The target was HTH_XRE, a protein or protein domain from Clostridioides difficile: MVIYSIYYYVIIYYVLSSIYIVFGTYFRYYIIKKVAIKLLDIQINKLLENQNKTRYWLAKQIGMTHQNLTKLANNNTNSIKFDSLEKICMALKCSPNELFGWEQDK

The starting binder was a nanobody (VHH), numbered here sequentially along its chain: QVQLVESGGGLVQVGGSLRLSCVVSGSTADDGYLGWYRQAPGKRREMVADIDVNGNAEYAGSVKGRFTISRDNAKKTSYLQMNNVKPEDTGVYYCRLEDDYLYWGQGTQVTVSS

Predicted structure:
């Protein structure tokens, strides 16, 4: 009787621990997937390709160095000035949402 | 009309060296960006090296320290010096000019053999 009771507790604990591991794994997967889905992914290269234009051309249109524009276009920066944002959107004839690549219904 | 003509491709042994050249003709901006891209069979075209009018170069990590890009602005020519070549360097090498538009050469085959 006592041995079977301990055995049931071990089995129940193992099952609950497995459920906890599964839920912990799912929550970790959800967090990783949320982080892996970029909330902001600069689409300058795609927008330029769609218009048959280059970063060289865009840099001249907005008064930015090609080097700085390339860092921005490759998502190698952590900020953008409002003035630059406005000029880029005007030159590419795009919205800020299109520029930032936000996941929204099209 | 802008035209890019590559030369210098061919067969090279592993660990060997090869020099590619690209001559740009036609009306282009003097300060355009010259570069080299490559495409292996079954792979997407990838950047190898790029160089601005002042000689500042960028390289793919896979070729850094082995390949050197340079340019002669008077001749409107770019060069890719390929040293210590590896089998994974095999592919079609394309010259690229970036000014207001992208211009591509027809490509030159580089084959690295053992």
């Amino acid at each position: 009787m006592v041995i079977y009771s301990i055995y049931y507790y071990v089995i129940i604990y193992y099952v609950l621990s497995s459920i906890y591991i599964v839920f912990g794994t799912y929550f970790r997967y959800y967090i990783i997937k949320k982080v892996a889905i970029k909330l902001l992914d600069i689409q300058i290269n795609k927008l330029l390709e769609n218009q048959n234009k280059t970063r060289y051309w865009l840099a001249k249109q907005i008064g930015m160095t090609h080097q700085n524009l390339t860092k921005l276009a490759n998502n190698n920066t952590n900020s953008i000035k409002f003035d630059s944002l406005e000029k880029i959107c005007m030159a590419l004839k795009c919205s800020p949402n299109e520029l930032f690549g936000w996941e929204q219904d099209k | 009309q802008v035209q890019l003509v590559e030369s210098g491709g061919g067969l090279v042994q592993v660990g060997g060296s090869l020099r590619l050249s690209c001559v740009v003709s036609g009306s282009t901006a003097d300060d355009g960006y010259l570069g080299w891209y490559r495409q292996a069979p079954g792979k997407r075209r990838e950047m190898v090296a790029d160089i601005d009018v002042n000689g500042n170069a960028e390289y793919a990590g896979s070729v850094k320290g082995r390949f050197t890009i340079s340019r002669d602005n008077a001749k409107k020519t770019s060069y890719l010096q390929m040293n210590n070549v590896k089998p994974e360097d095999t592919g079609v090498y394309y010259c690229r000019l970036e000014d207001d538009y992208l211009y591509w050469g027809q490509g030159t085959q580089v084959t690295v053999s053992s």

The site was mostly helical, with target Thr54 in an adjoining loop. From the binder's CDR1, Ala29, Asp31 and Tyr33 gathered around target Tyr56, while Asp31 also formed a salt bridge with target Lys60 and Tyr33 touched target His66. From CDR3, Glu98, Asp99 and Leu102 met the stretch from target Thr54 to Tyr56. All structures and outcomes described here were computed, and none was measured.

The first design, Asp99→Ile, ranked far worse than the starting nanobody. Asp99 had hydrogen-bonded through its backbone to target Thr54 and rested against target Tyr56. With isoleucine, no reliable pose emerged, so a branched, nonpolar side chain may have suited this spot poorly.

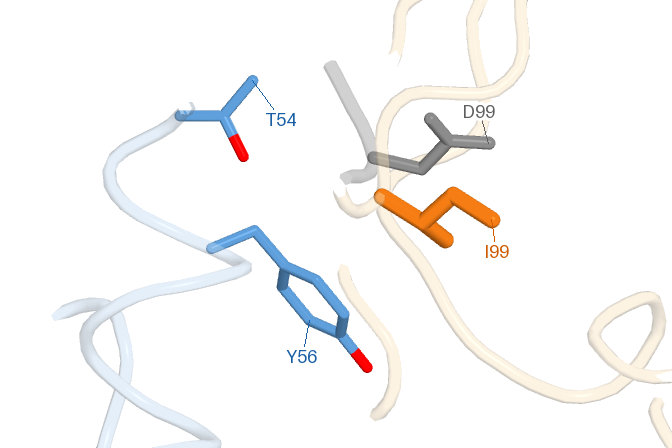
Asp99→Ile beside target Thr54 and Tyr56, with the old side chain gray, the new one orange and target residues blue. Here and below, any dashes link polar atoms that lie close in one sampled model; some don't hold up in repeat predictions, and the text doesn't count them.

Leu102→Tyr left computed binding essentially unchanged. The ring lay against target Thr54 as leucine had, and binder Ala29 lost its contact with target Tyr56. The larger side chain found no new partner, and leucine stayed.

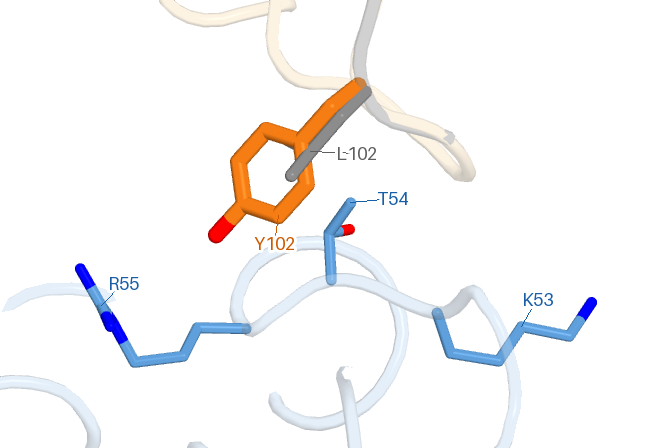
Leu102→Tyr near target Lys53, Thr54 and Arg55.

Asp100→Tyr outperformed the starting nanobody in silico and became the running best. Aspartate had only grazed the target, whereas tyrosine packed against target Tyr56 and Trp57, plausibly a better match for their aromatic surfaces. The pose also shifted. Binder Tyr33 reached target Arg55, binder Asp50 formed a salt bridge with that arginine, and binder Asp52 met target His66. In exchange, binder Ala29 and Glu98 stopped packing on target Tyr56, and Glu98 lost its hydrogen bond to target His66.

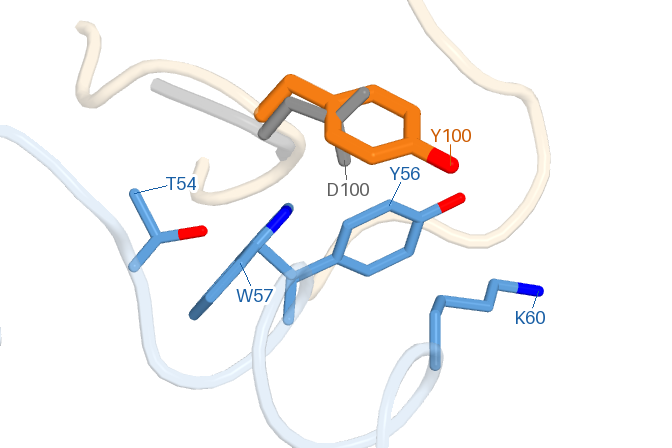
Asp100→Tyr with target Thr54, Tyr56, Trp57 and Lys60.

With Ala29→Tyr + Asp99→His, computed binding fell sharply, and the pair was dropped. Ala29 had by then been only brushing target Tyr56, while Asp99 still held target Thr54 and Tyr56. The new complex could not be modelled with confidence, and either mutation could have been responsible.

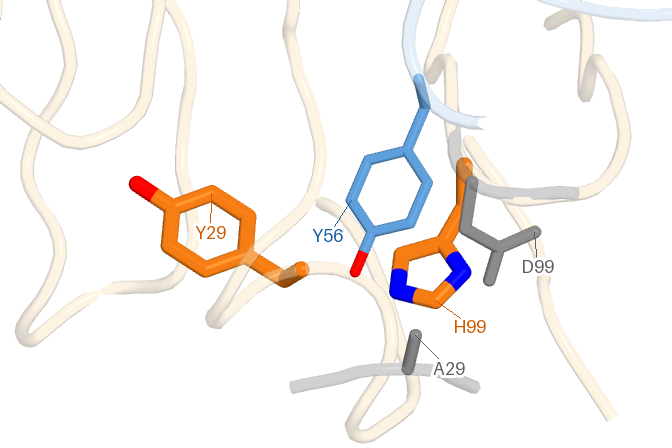
Ala29→Tyr + Asp99→His around target Tyr56.

Asp99→Glu ranked worse than the running best and was set aside. Glutamate kept the charge, the backbone hydrogen bond to target Thr54 and the packing on target Tyr56, so the contacts did not explain the decline.

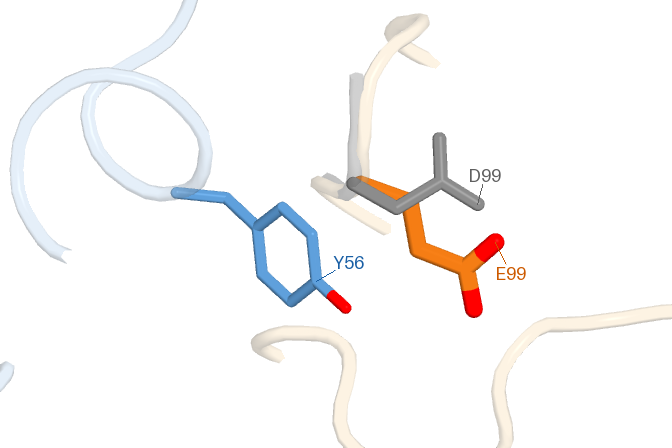
Asp99→Glu next to target Tyr56.

Tyr33→Thr + Tyr100→Trp underperformed by a wide margin in silico. Tyr33 had spanned target Arg55, Tyr56 and His66, and Tyr100 had covered target Tyr56 and Trp57. Shrinking one side chain while enlarging the other left no dependable pose, though their effects could not be separated. Both tyrosines stayed.

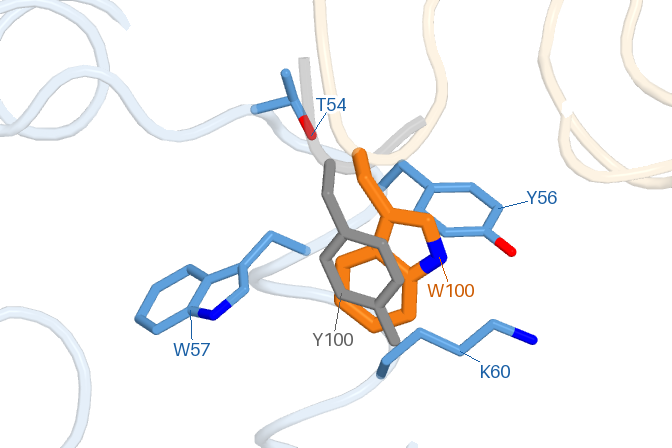
Tyr100→Trp with target Thr54, Tyr56, Trp57 and Lys60.

Asp50→Pro, in CDR2, also ranked far below the running best. Aspartate had supplied a salt bridge to target Arg55 and a hydrogen bond to target His66. Proline's side chain can make neither and constrains the backbone, which may be why no convincing pose was found.

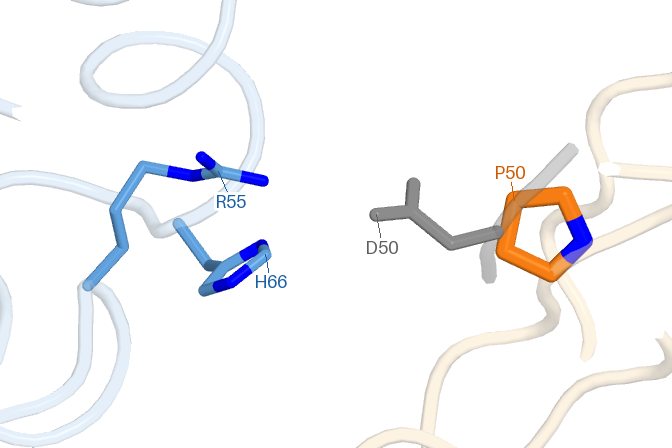
Asp50→Pro near target Arg55 and His66.

Computed binding went down with Asp52→Gly, which was not kept. Aspartate had leaned on target His66, but glycine made no lasting contact, and the pose moved. Binder Glu98 regained contacts with target Tyr56 and His66, while target Arg55 lost its salt bridge to binder Asp50 and its packing with binder Tyr33 and Glu98. A side chain at position 52 seemed to help hold the binder against that arginine.

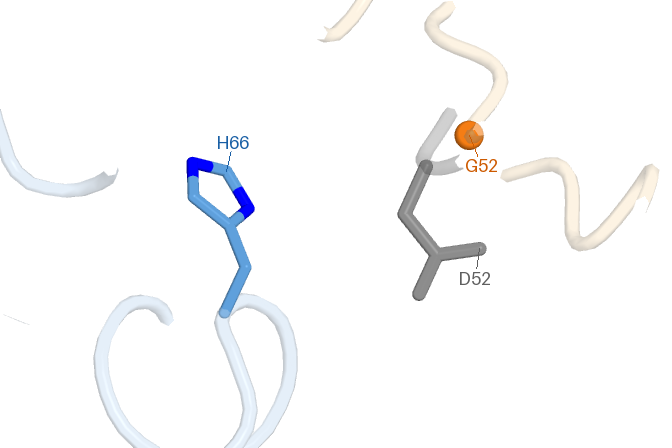
Asp52→Gly beside target His66.

Asn56→Tyr, in the binder's CDR2, ranked better and gave a new running best. Asparagine had hardly reached target His66, whereas the larger tyrosine settled against target Gln67. Its ring probably added buried surface where the short amide had offered little.

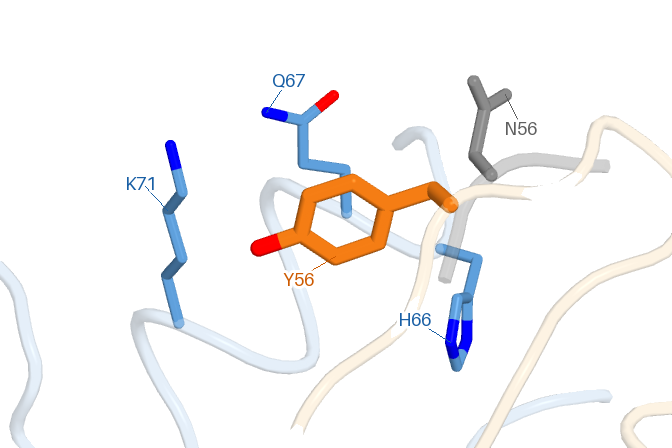
Binder Asn56→Tyr with target His66, Gln67 and Lys71.

Tyr33→Phe + Tyr100→Gly sent computed binding steeply down, and the pair was discarded. Phenylalanine removed a hydroxyl from the ring that had met target Arg55, Tyr56 and His66, and glycine removed the whole side chain that had covered target Tyr56 and Trp57. No reliable pose remained. Losing a ring was the more drastic change, but neither mutation was tested alone.

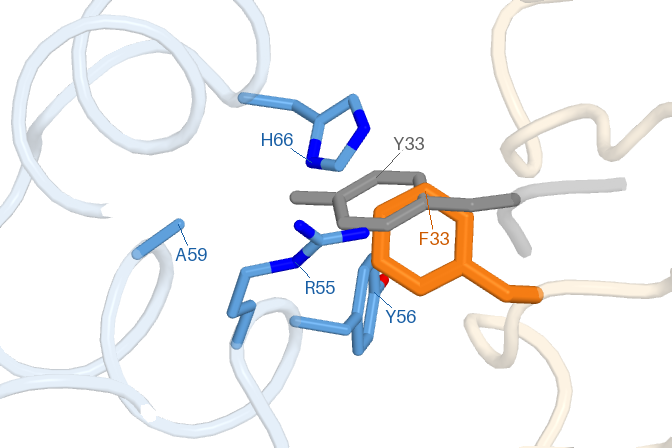
Tyr33→Phe among target Arg55, Tyr56, Ala59 and His66.

Glu58→Gln + Asp99→Glu outperformed the running best in silico, and both mutations were carried forward. Gln58 kept glutamate's packing on target Thr70 and added a hydrogen bond to target Asn74, perhaps because an amide can donate as well as accept. Glu99 made the same contacts as aspartate. Elsewhere, binder Tyr33 gained a hydrogen bond to target His66, binder Asp52 gained one to the backbone of target Gln67, and binder Tyr56 reached target Thr70. Binder Glu98 lost its bond to the backbone of target Tyr56. Asp99→Glu had ranked worse alone, but on an earlier background, so the gain could be assigned only to the pair.

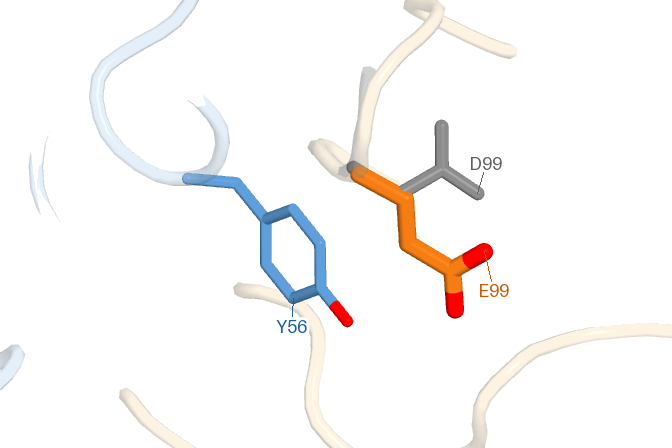
Asp99→Glu alongside target Tyr56.

Asp50→Glu ranked worse, so aspartate stayed. The salt bridge to target Arg55 survived, but binder Asp52 lost its bond to the target Gln67 backbone, and binder Tyr56 came away from target Thr70. The longer acid may have nudged CDR2 out of place.

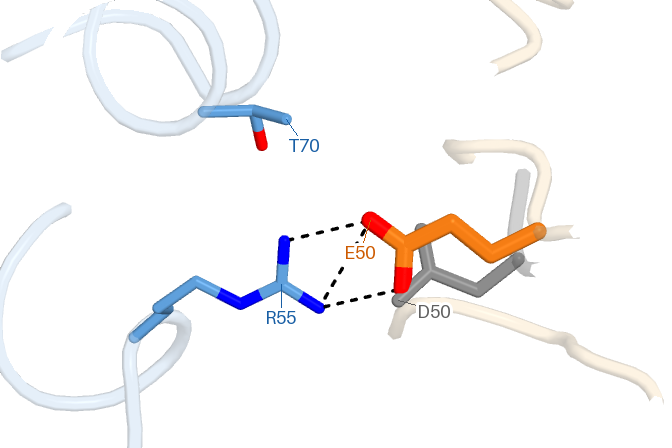
Asp50→Glu with target Arg55 and Thr70.

Tyr101→Arg ranked about level with the running best and was not adopted. Tyrosine had made no consistent contact, and arginine only skimmed target Thr54, suggesting that this position contributed little to the interface.

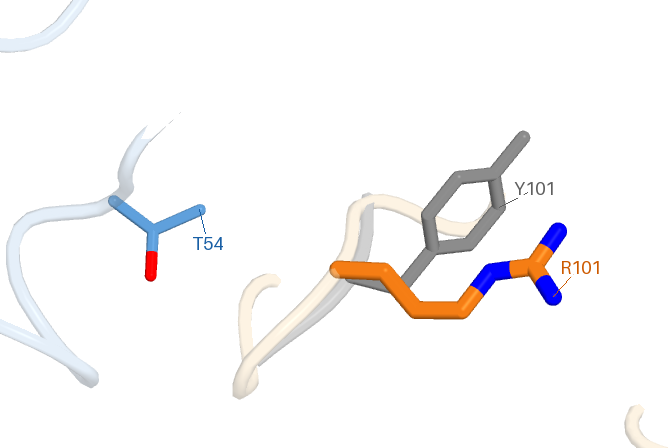
Tyr101→Arg near target Thr54.

Asp52→Leu + Tyr101→Arg made no real difference to computed binding, and the running best stood. Leucine gave up aspartate's hydrogen bond to the target Gln67 backbone but packed on both target His66 and Gln67, while Arg101 again skimmed target Thr54. Binder Asn54 gained a hydrogen bond to target Gln67, and binder Gln58 lost its packing on target Thr70. Read alongside the glycine result, this suggested that filling position 52 mattered more than its charge.

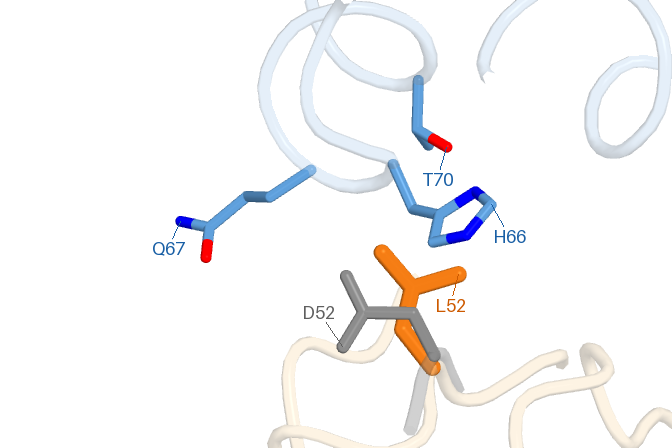
Asp52→Leu with target His66, Gln67 and Thr70.

Glu98→Ile underperformed heavily in silico and was rejected. Glutamate had packed on target Thr54 and Arg55, engaging the arginine through both a salt bridge and a hydrogen bond to its backbone. Isoleucine's side chain could supply neither polar interaction, a likely reason that no trustworthy pose emerged.

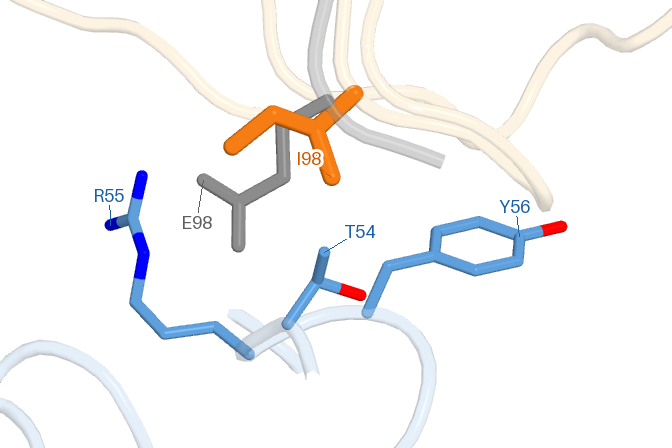
Glu98→Ile laid onto the earlier design's pose, with target Thr54, Arg55 and Tyr56.

Asp50→Gly ranked far worse than the running best. The salt bridge to target Arg55 vanished, and binder Tyr33 lost its packing on target Arg55 and Tyr56 and its hydrogen bond to target His66. New contacts from binder Glu98 to target Tyr56 and His66 evidently did not compensate. Together with the proline and glutamate results, this pointed to a need for a short acid here.

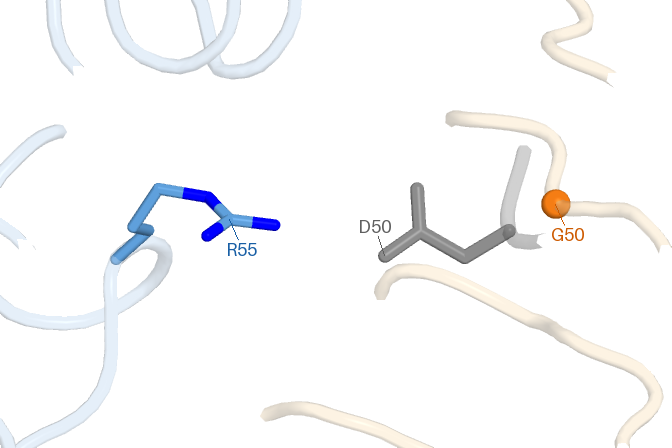
Asp50→Gly facing target Arg55.

The best design overall carried Asn56→Tyr + Glu58→Gln + Asp99→Glu + Asp100→Tyr. It ranked far better than the starting nanobody, with a predicted interface of moderate confidence: QVQLVESGGGLVQVGGSLRLSCVVSGSTADDGYLGWYRQAPGKRREMVADIDVNGYAQYAGSVKGRFTISRDNAKKTSYLQMNNVKPEDTGVYYCRLEEYYLYWGQGTQVTVSS

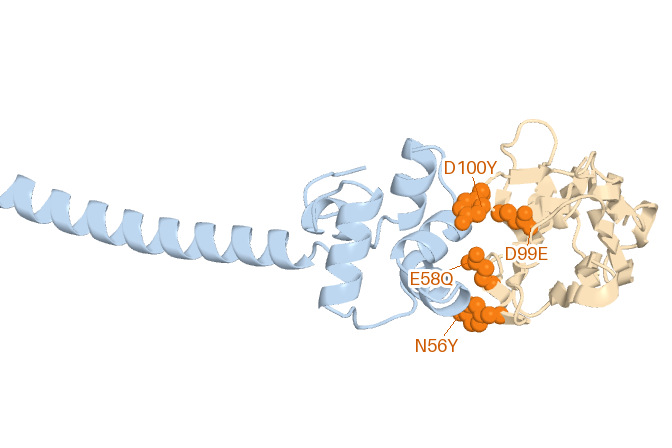
The whole final complex, with the target pale blue, the binder pale orange and side chains that differ from the start as orange spheres.

The predictions favored acids around target Arg55, with aspartate at binder position 50 and glutamate at 98, although binder Arg96 remained a like charge close by. They also favored aromatic packing: binder Tyr100 on target Tyr56 and Trp57, and binder Tyr56 along target Gln67, Thr70 and Lys71. Binder Tyr33 bridged target Arg55, Tyr56 and His66, but was never changed alone. Binder Asp31, paired with target Lys60, went untested.

On the binder, position 52 appeared to need a side chain against target His66, whether aspartate or leucine. Position 99 did best with an acid, and glutamate there was favored only in a design that also had Gln58 reaching target Asn74. Positions 101 and 102 tolerated the replacements tried without gaining from them. The predictions argued against isoleucine at 98 or 99, glycine at 52, replacing both Tyr33 and Tyr100, and removing or lengthening the acid at 50.